The target is a JAB domain-containing protein from Pseudomonadota.

Target sequence: MRTSTASKIRTSLDWLPAPLAGLVMLKPLPFGRNGAMLLIEPQLLERLLGLRQLTASAPEAGGILMGYRRGPHTHVTEATFPTAADVQRRFGFFRHATHHQRVSRRRWKESGETIDYVGEWHTHPEDAPLPSGVDLKHWQDIAQGVSKPMVFLIVGRVSNWCGVGMGAELTCVSDM

Starting binder sequence: REEYYFVRVKDEDAEDGEDDYLYFFVLVPDDEDKTPEDLTPSDVKQVYGWDSKNKLVEVKLAN

Predicted complex (target, then binder):
Amino acid sequence: MRTSTASKIRTSLDWLPAPLAGLVMLKPLPFGRNGAMLLIEPQLLERLLGLRQLTASAPEAGGILMGYRRGPHTHVTEATFPTAADVQRRFGFFRHATHHQRVSRRRWKESGETIDYVGEWHTHPEDAPLPSGVDLKHWQDIAQGVSKPMVFLIVGRVSNWCGVGMGAELTCVSDM
Amino acid sequence: REEYYFVRVKDEDAEDGEDDYLYFFVLVPDDEDKTPEDLTPSDVKQVYGWDSKNKLVEVKLAN
Repeated sequence: MRTSTASKIRTSLDWLPAPLAGLVMLKPLPFGRNGAMLLIEPQLLERLLGLRQLTASAPEAGGILMGYRRGPHTHVTEATFPTAADVQRRFGFFRHATHHQRVSRRRWKESGETIDYVGEWHTHPEDAPLPSGVDLKHWQDIAQGVSKPMVFLIVGRVSNWCGVGMGAELTCVSDM
Repeated sequence: REEYYFVRVKDEDAEDGEDDYLYFFVLVPDDEDKTPEDLTPSDVKQVYGWDSKNKLVEVKLAN
């Protein structure tokens, strides 16, 4: 596993180029009231966009989100994707919990207990999706069961909806 | 008004099966006359990284 991040950070920063444009700058989105930020890796988001419901018969897809809890920030780097054990319908995705949970546990172990379960995603057939009442109830149940920020992402045909839940509070993340 | 970025840096010491990247969280002032391409290390007000347990660590900038 990786050595102390503090040591590598000092070394890396001694070499910060000028201008910063030589580095990959990723713009995170604020959530909540405490300066906490959400970053979804662009390459991961691109993979999720590949499962958009672009045809009339396209079924919903979904899975869990995984990544790092970096101080108060949530950094989403990985996801699970539909398997044959999952049920996919045009207006519903039903995740087979055991398989997705097994993947999450494996990644957690492989990463030295640093990559964690951080949320869920699924697609909607609308251009600009909003969570349904069923989505909201499900996600509130999840967020109440976990005392950490949980990311909920709906991938639409044109734009996406993203929210972050902690306890009873579910906050929409702007400009997703 | 301040802007925040995650800065991704290739980890030249990464081995197979390790993450290829290190991440930093940097705070820069909100300056309407500058784009990210115009920013220099002297524009950075604070830099954070994370220890092996993902706790924030403030990093001293090299001057």

Every structure and binding outcome here is a computational prediction, not a measurement.

Does L39W strengthen, weaken or preserve binding? The binder's loop residue L39 rests against target L20, and their backbones share a hydrogen bond.

Prediction: Weakens, by this estimate. The variant has no reliable docked arrangement, perhaps because tryptophan is too bulky here. The starting design remains the baseline.

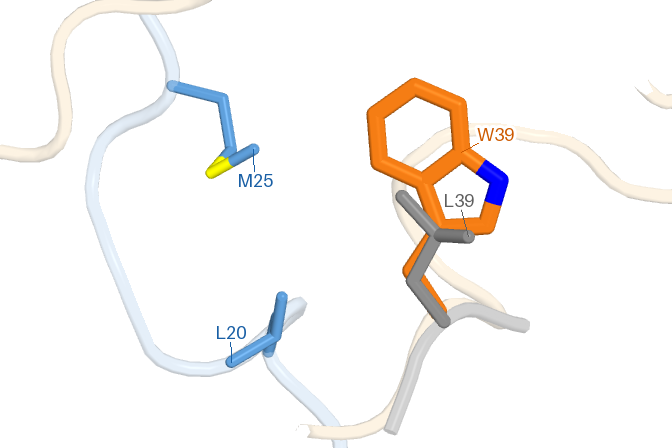
L39W near target L20 and M25, with the old side chain gray, the new one orange and target residues blue. Each close-up shows one of several predicted models, with close polar atoms joined by dashes; the text counts only contacts that most of the models share.

Does F24Y hurt or help? Binder F24, on strand 2, has no consistent contact with the target.

Prediction: Helps. Y24 lies against target I9 and W15 and hydrogen-bonds to the backbone of R10. The added hydroxyl plausibly anchors the ring, outweighing binder contacts lost at target G71 and I9. F24Y joins the baseline.

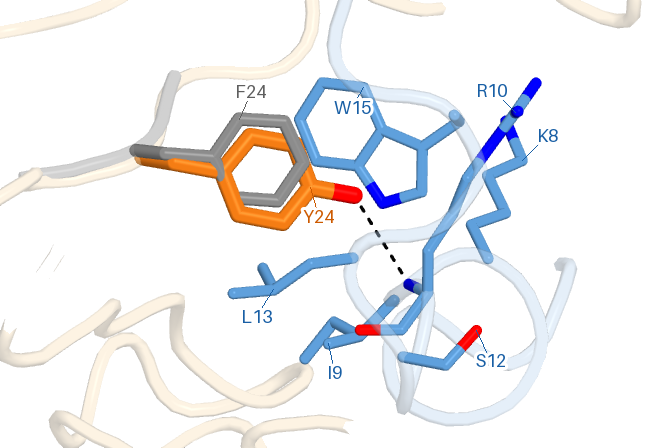
F24Y with target I9, R10 and W15.

Is F6W/V47E likely to gain or lose affinity? Binder F6, on strand 1, pairs backbones with target L26 and nestles among P28, L39 and H75. Binder V47, on strand 3, touches target L13.

Prediction: Likely to lose a great deal. No dependable complex emerges. A larger ring could crowd one site, or a charge could be unwelcome beside leucine at the other. Neither is kept.

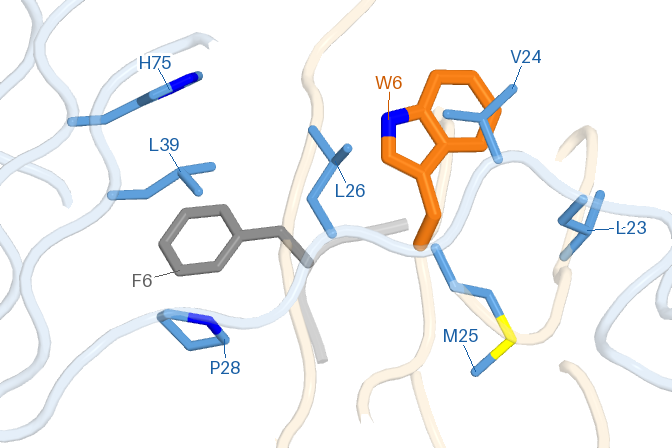
F6W, overlaid on the earlier pose, among target L26, P28, L39 and H75.

What happens to binding with E3I/W50F? Binder E3, on strand 1, forms a salt bridge with target K27, while W50, on strand 3, leans on target R70.

Prediction: Binding probably deteriorates sharply. The binder's placement becomes uncertain. Isoleucine cannot make the salt bridge, but the two changes are not separated, and both are dropped.

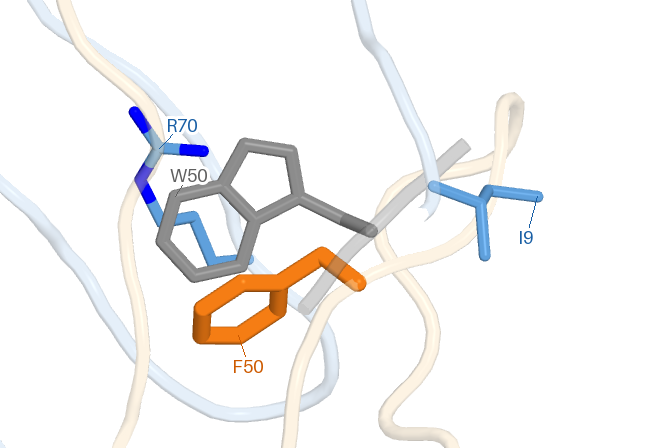
W50F with target I9 and R70.

Does P41K/W50Q strengthen, weaken or preserve binding? The binder's loop residue P41 sits against target L16, P17, A18 and L20, and its W50 meets target R70.

Prediction: Strengthens, by this estimate. K41 gives up L20 but adds a backbone hydrogen bond to A18, possibly using the amide hydrogen that proline lacks. Q50 stays against R70 and now hydrogen-bonds to it. Elsewhere, backbone bonds form to target G71 and L13, while a few contacts fade. Either change could be responsible, and both enter the baseline.

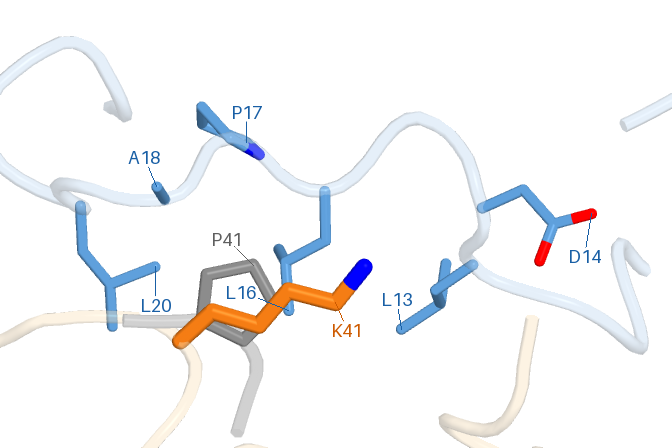
P41K beside target L16, P17, A18 and L20.

Does K10E/F25Y hurt or help? Binder K10, on strand 1, only grazes target R10. Binder F25, on strand 2, lies against target R70 and H73.

Prediction: Hurts badly. E10 finds no lasting partner, and Y25 keeps R70 but loses H73. The hydroxyl may shift the ring, though the charge reversal could also matter. The baseline stands.

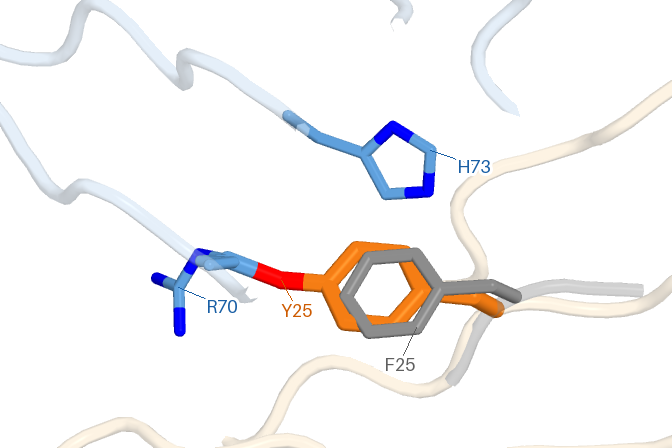
F25Y with target R70 and H73.

Is D11W likely to gain or lose affinity? Binder D11, in a loop, makes a salt bridge with target K8.

Prediction: Likely to lose heavily. The model cannot place the variant with confidence. Tryptophan removes the charge pairing and may also be too large for the loop, so D11 stays.

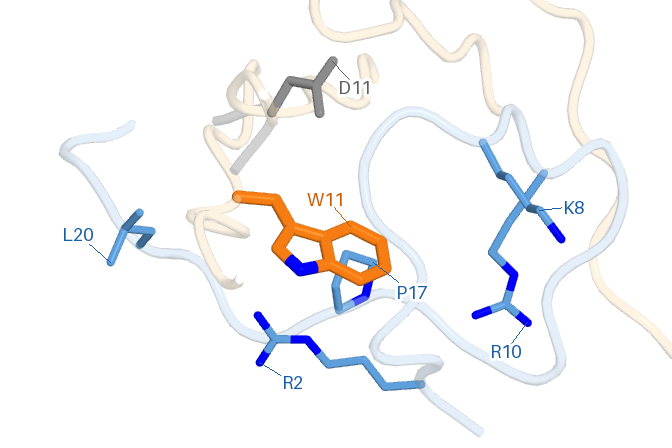
D11W near target R2, K8 and R10.

What happens to binding with F6M? Besides pairing backbones with target L26, binder F6 now touches P28, M37, L39, H73 and H75.

Prediction: Binding probably deteriorates greatly. M6 holds the backbone bond and still reaches L39 and H75, but loses P28, M37 and H73. A flexible chain seems to fill this hollow less well than a flat ring. With the earlier tryptophan variant, this suggests a site that is particular about shape. F6 stays.

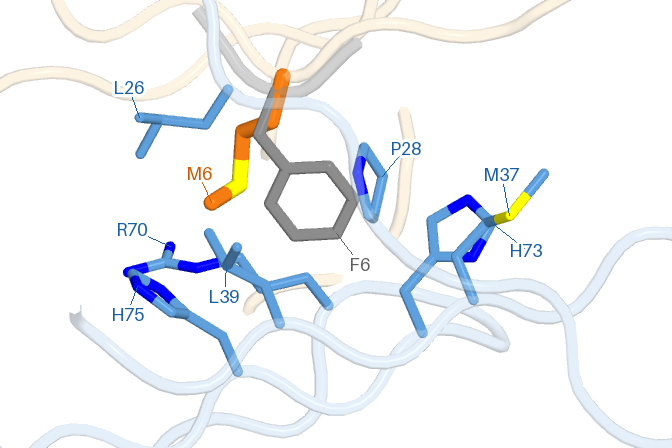
F6M among target P28, M37, L39, H73 and H75.

Does D19E/V59I strengthen, weaken or preserve binding? Both are binder loop positions: D19 hydrogen-bonds to target Y68, and V59 touches target T11, S12 and L13.

Prediction: Strengthens, by this estimate. E19 rests on Y68 and forms a salt bridge with target R70, probably thanks to its extra reach. I59 keeps T11 and L13. Binder V7 and V47 pick up target W15, and V44 picks up L20, although K60 and L61 let go of the target. The credit cannot be divided, and both changes join the baseline.

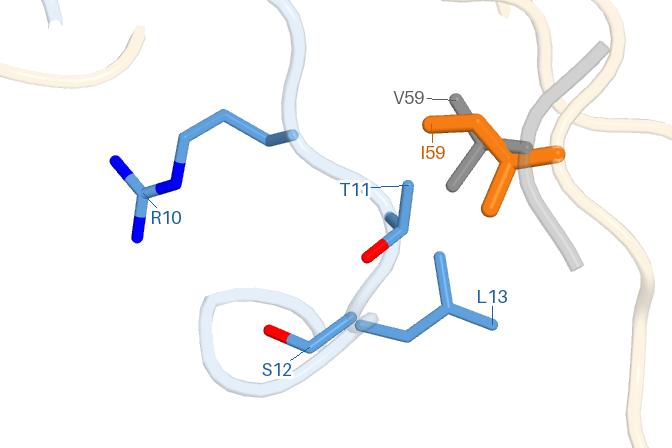
V59I beside target T11, S12 and L13.

Does D11W hurt or help on this updated baseline? Binder D11 still pairs with target K8.

Prediction: Hurts severely. Again no trustworthy complex appears, which suggests the recent changes cannot make up for replacing this aspartate. It is retained.

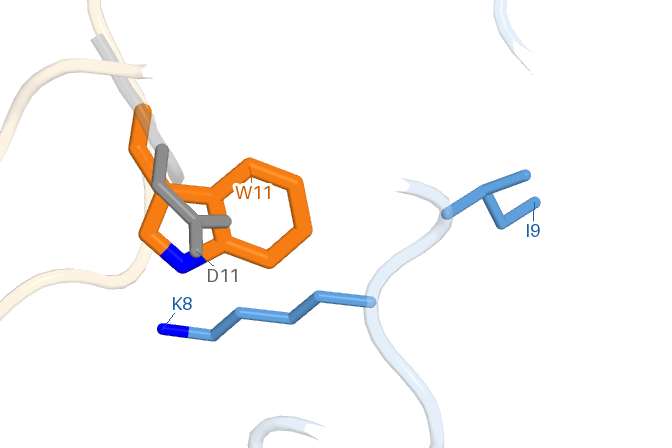
D11W near target K8 and I9.

Is D11W/F25L likely to gain or lose affinity? This alters the binder's partner for target K8 together with its ring against target R70 and H73.

Prediction: Likely to lose much of it. The docking is unresolved. D11W does that alone, so this step says little about leucine at 25. Neither is kept.

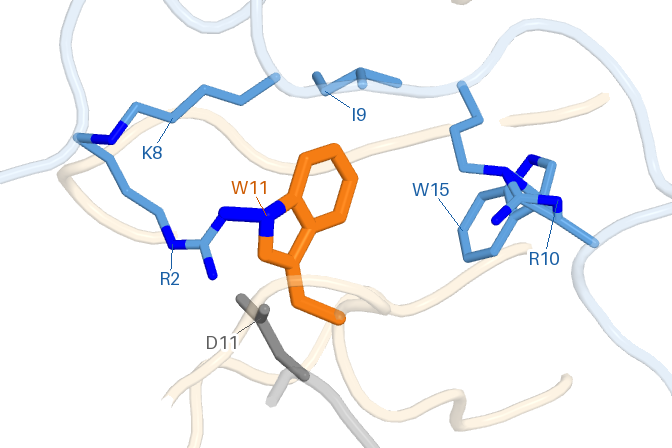
D11W with target K8, R10 and W15.

What happens to binding with R8K/Y23K? Binder R8, on strand 1, pairs backbones with target V24, touches its side chain and forms a salt bridge with target E41. Binder Y23, on strand 2, hydrogen-bonds to that same glutamate and lies against target R70 and H75.

Prediction: Binding probably deteriorates steeply. No convincing arrangement is found. Lysines complement E41 in charge, but may not reproduce the hydrogen-bond geometry of arginine and tyrosine. Both changes are discarded.

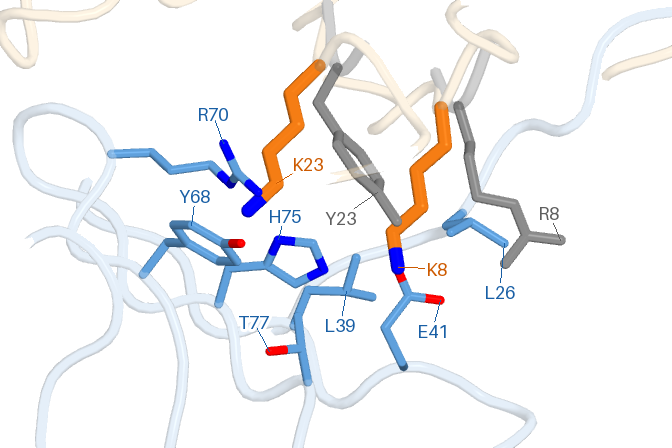
R8K/Y23K, overlaid on the earlier pose, near target E41, R70 and H75.

Does L39P/V47A strengthen, weaken or preserve binding? Binder L39 holds target L20 through both backbone and side chain, and binder V47 touches target L13 and W15.

Prediction: Weakens markedly, by this estimate. P39 keeps the backbone bond but rests on M25 instead of L20, and A47 reaches only L13. Binder V7 also loses W15, and new contacts around target L13 do not appear to compensate. Either smaller side chain may leave hydrophobic surface poorly covered. The baseline holds.

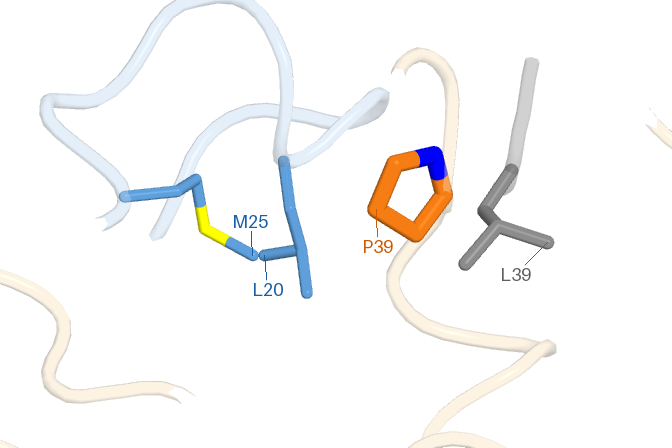
L39P with target L20 and M25.

Does E15L/Y23H hurt or help? The binder's loop residue E15 has no regular partner on the target, while Y23 engages target E41, R70 and H75.

Prediction: Hurts considerably. The complex is too uncertain to read contacts from. Histidine may fall short of E41, but this step cannot separate that from the leucine's effect. Neither is carried forward.

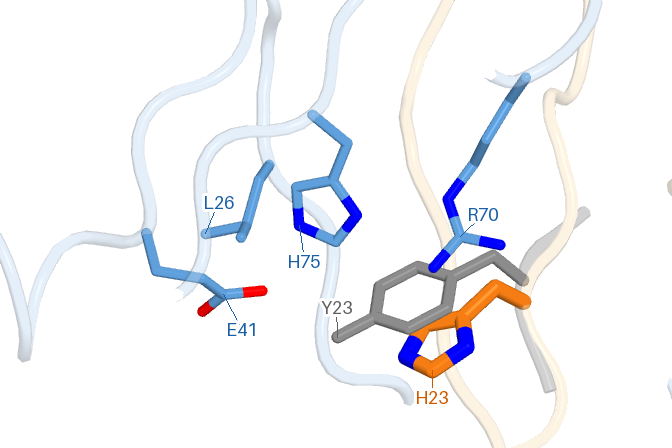
Y23H with target E41, R70 and H75.

Is Y23H alone likely to gain or lose affinity? Binder E15 is left in place, and only the tyrosine meeting target E41, R70 and H75 changes.

Prediction: Likely to lose substantially. H23 keeps R70 but loses H75 and the hydrogen bond to E41. Binder Y24 gains a hydrogen bond to target W15, while other contacts slip. This change is damaging enough without E15L, probably because the site needs tyrosine's length and hydroxyl. Y23 stays.

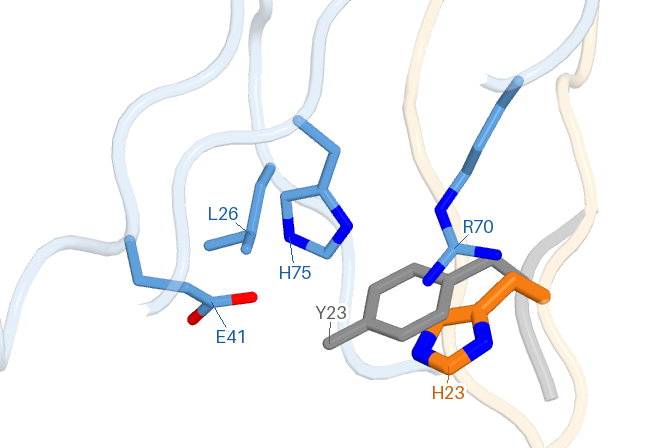
Y23H near target L26, E41, R70 and H75.

What happens to binding with E15M/F25Y? Binder E15 makes no stable target contact, and F25 sits against target R70 and H73.

Prediction: Binding probably deteriorates. M15 reaches target R2 and Y25 keeps both neighbors, but hydrogen bonds from binder Y4 to H73 and Q50 to R70 disappear. Both F25Y variants do poorly, hinting that the hydroxyl disturbs this patch, though it is never tested alone. The baseline is unchanged.

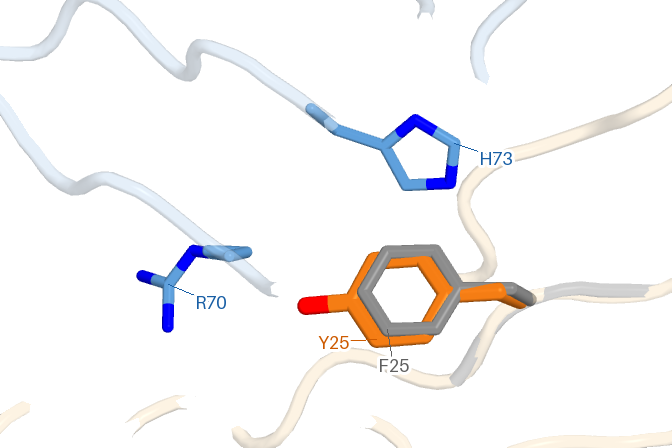
F25Y beside target R70 and H73.

Does R8L/L22I strengthen, weaken or preserve binding? Binder R8 engages target V24 and E41, and L22, on strand 2, touches target R10.

Prediction: Weakens greatly, by this estimate. L8 keeps its hold on V24 and adds L26, but the E41 salt bridge is gone. I22 still touches R10, while the binder loses contacts with target M25 and L20. The missing charge pair is a plausible cause, though L22I may contribute. Both are dropped.

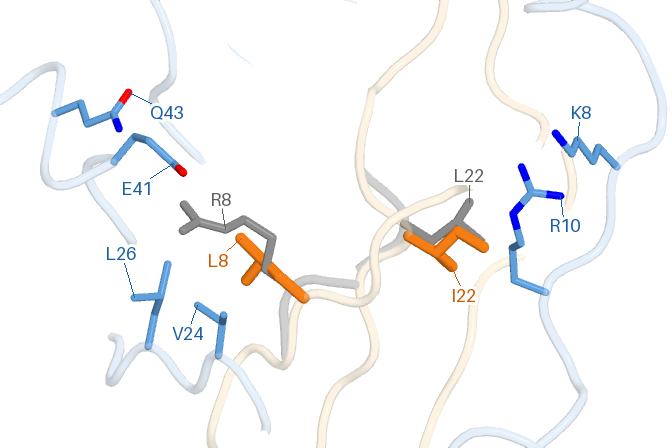
R8L/L22I with target R10, V24, L26 and E41.

The best design overall carries D19E/F24Y/P41K/W50Q/V59I. It has a confidently modelled interface and is predicted to bind far better than the start.

Final binder sequence: REEYYFVRVKDEDAEDGEEDYLYYFVLVPDDEDKTPEDLTKSDVKQVYGQDSKNKLVEIKLAN

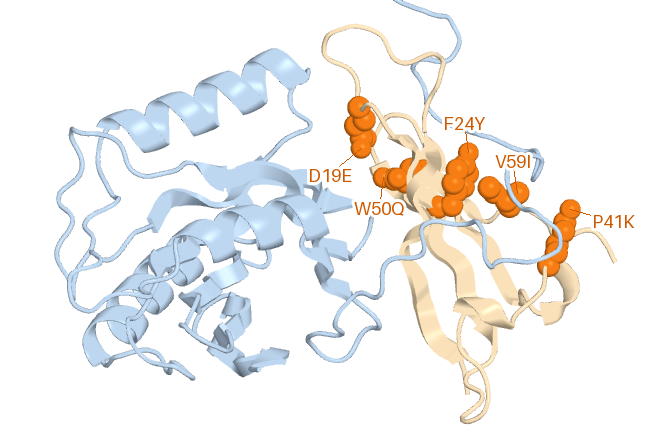
The whole final complex, with the target pale blue, the binder pale orange and side chains that differ from the start as orange spheres.

What does this target want? The predictions favor a binder strand that pairs with target V24 and L26, with phenylalanine at position 6 filling the hollow by target P28, L39, H73 and H75. They favor R8 and Y23 to engage target E41, and tyrosine at 24 against target R10 and W15.

Acidic binder residues suit the target's basic ones: D11 for K8 and, on evidence from paired changes, E3 for K27 and E19 for R70. Binder Q50 and F25 also meet R70. Medium-sized hydrophobic side chains at binder positions 39, 47 and 59 cover target L20, W15 and L13, while K41 bonds to the backbone of target A18.

The predictions argue against tryptophan at 11 or 39, methionine at 6 and histidine at 23, and more tentatively against tyrosine at 25. Overall, they favor adding hydrogen bonds and charge pairs while preserving snug nonpolar contacts, and avoiding any trade of a salt bridge for a hydrophobic side chain.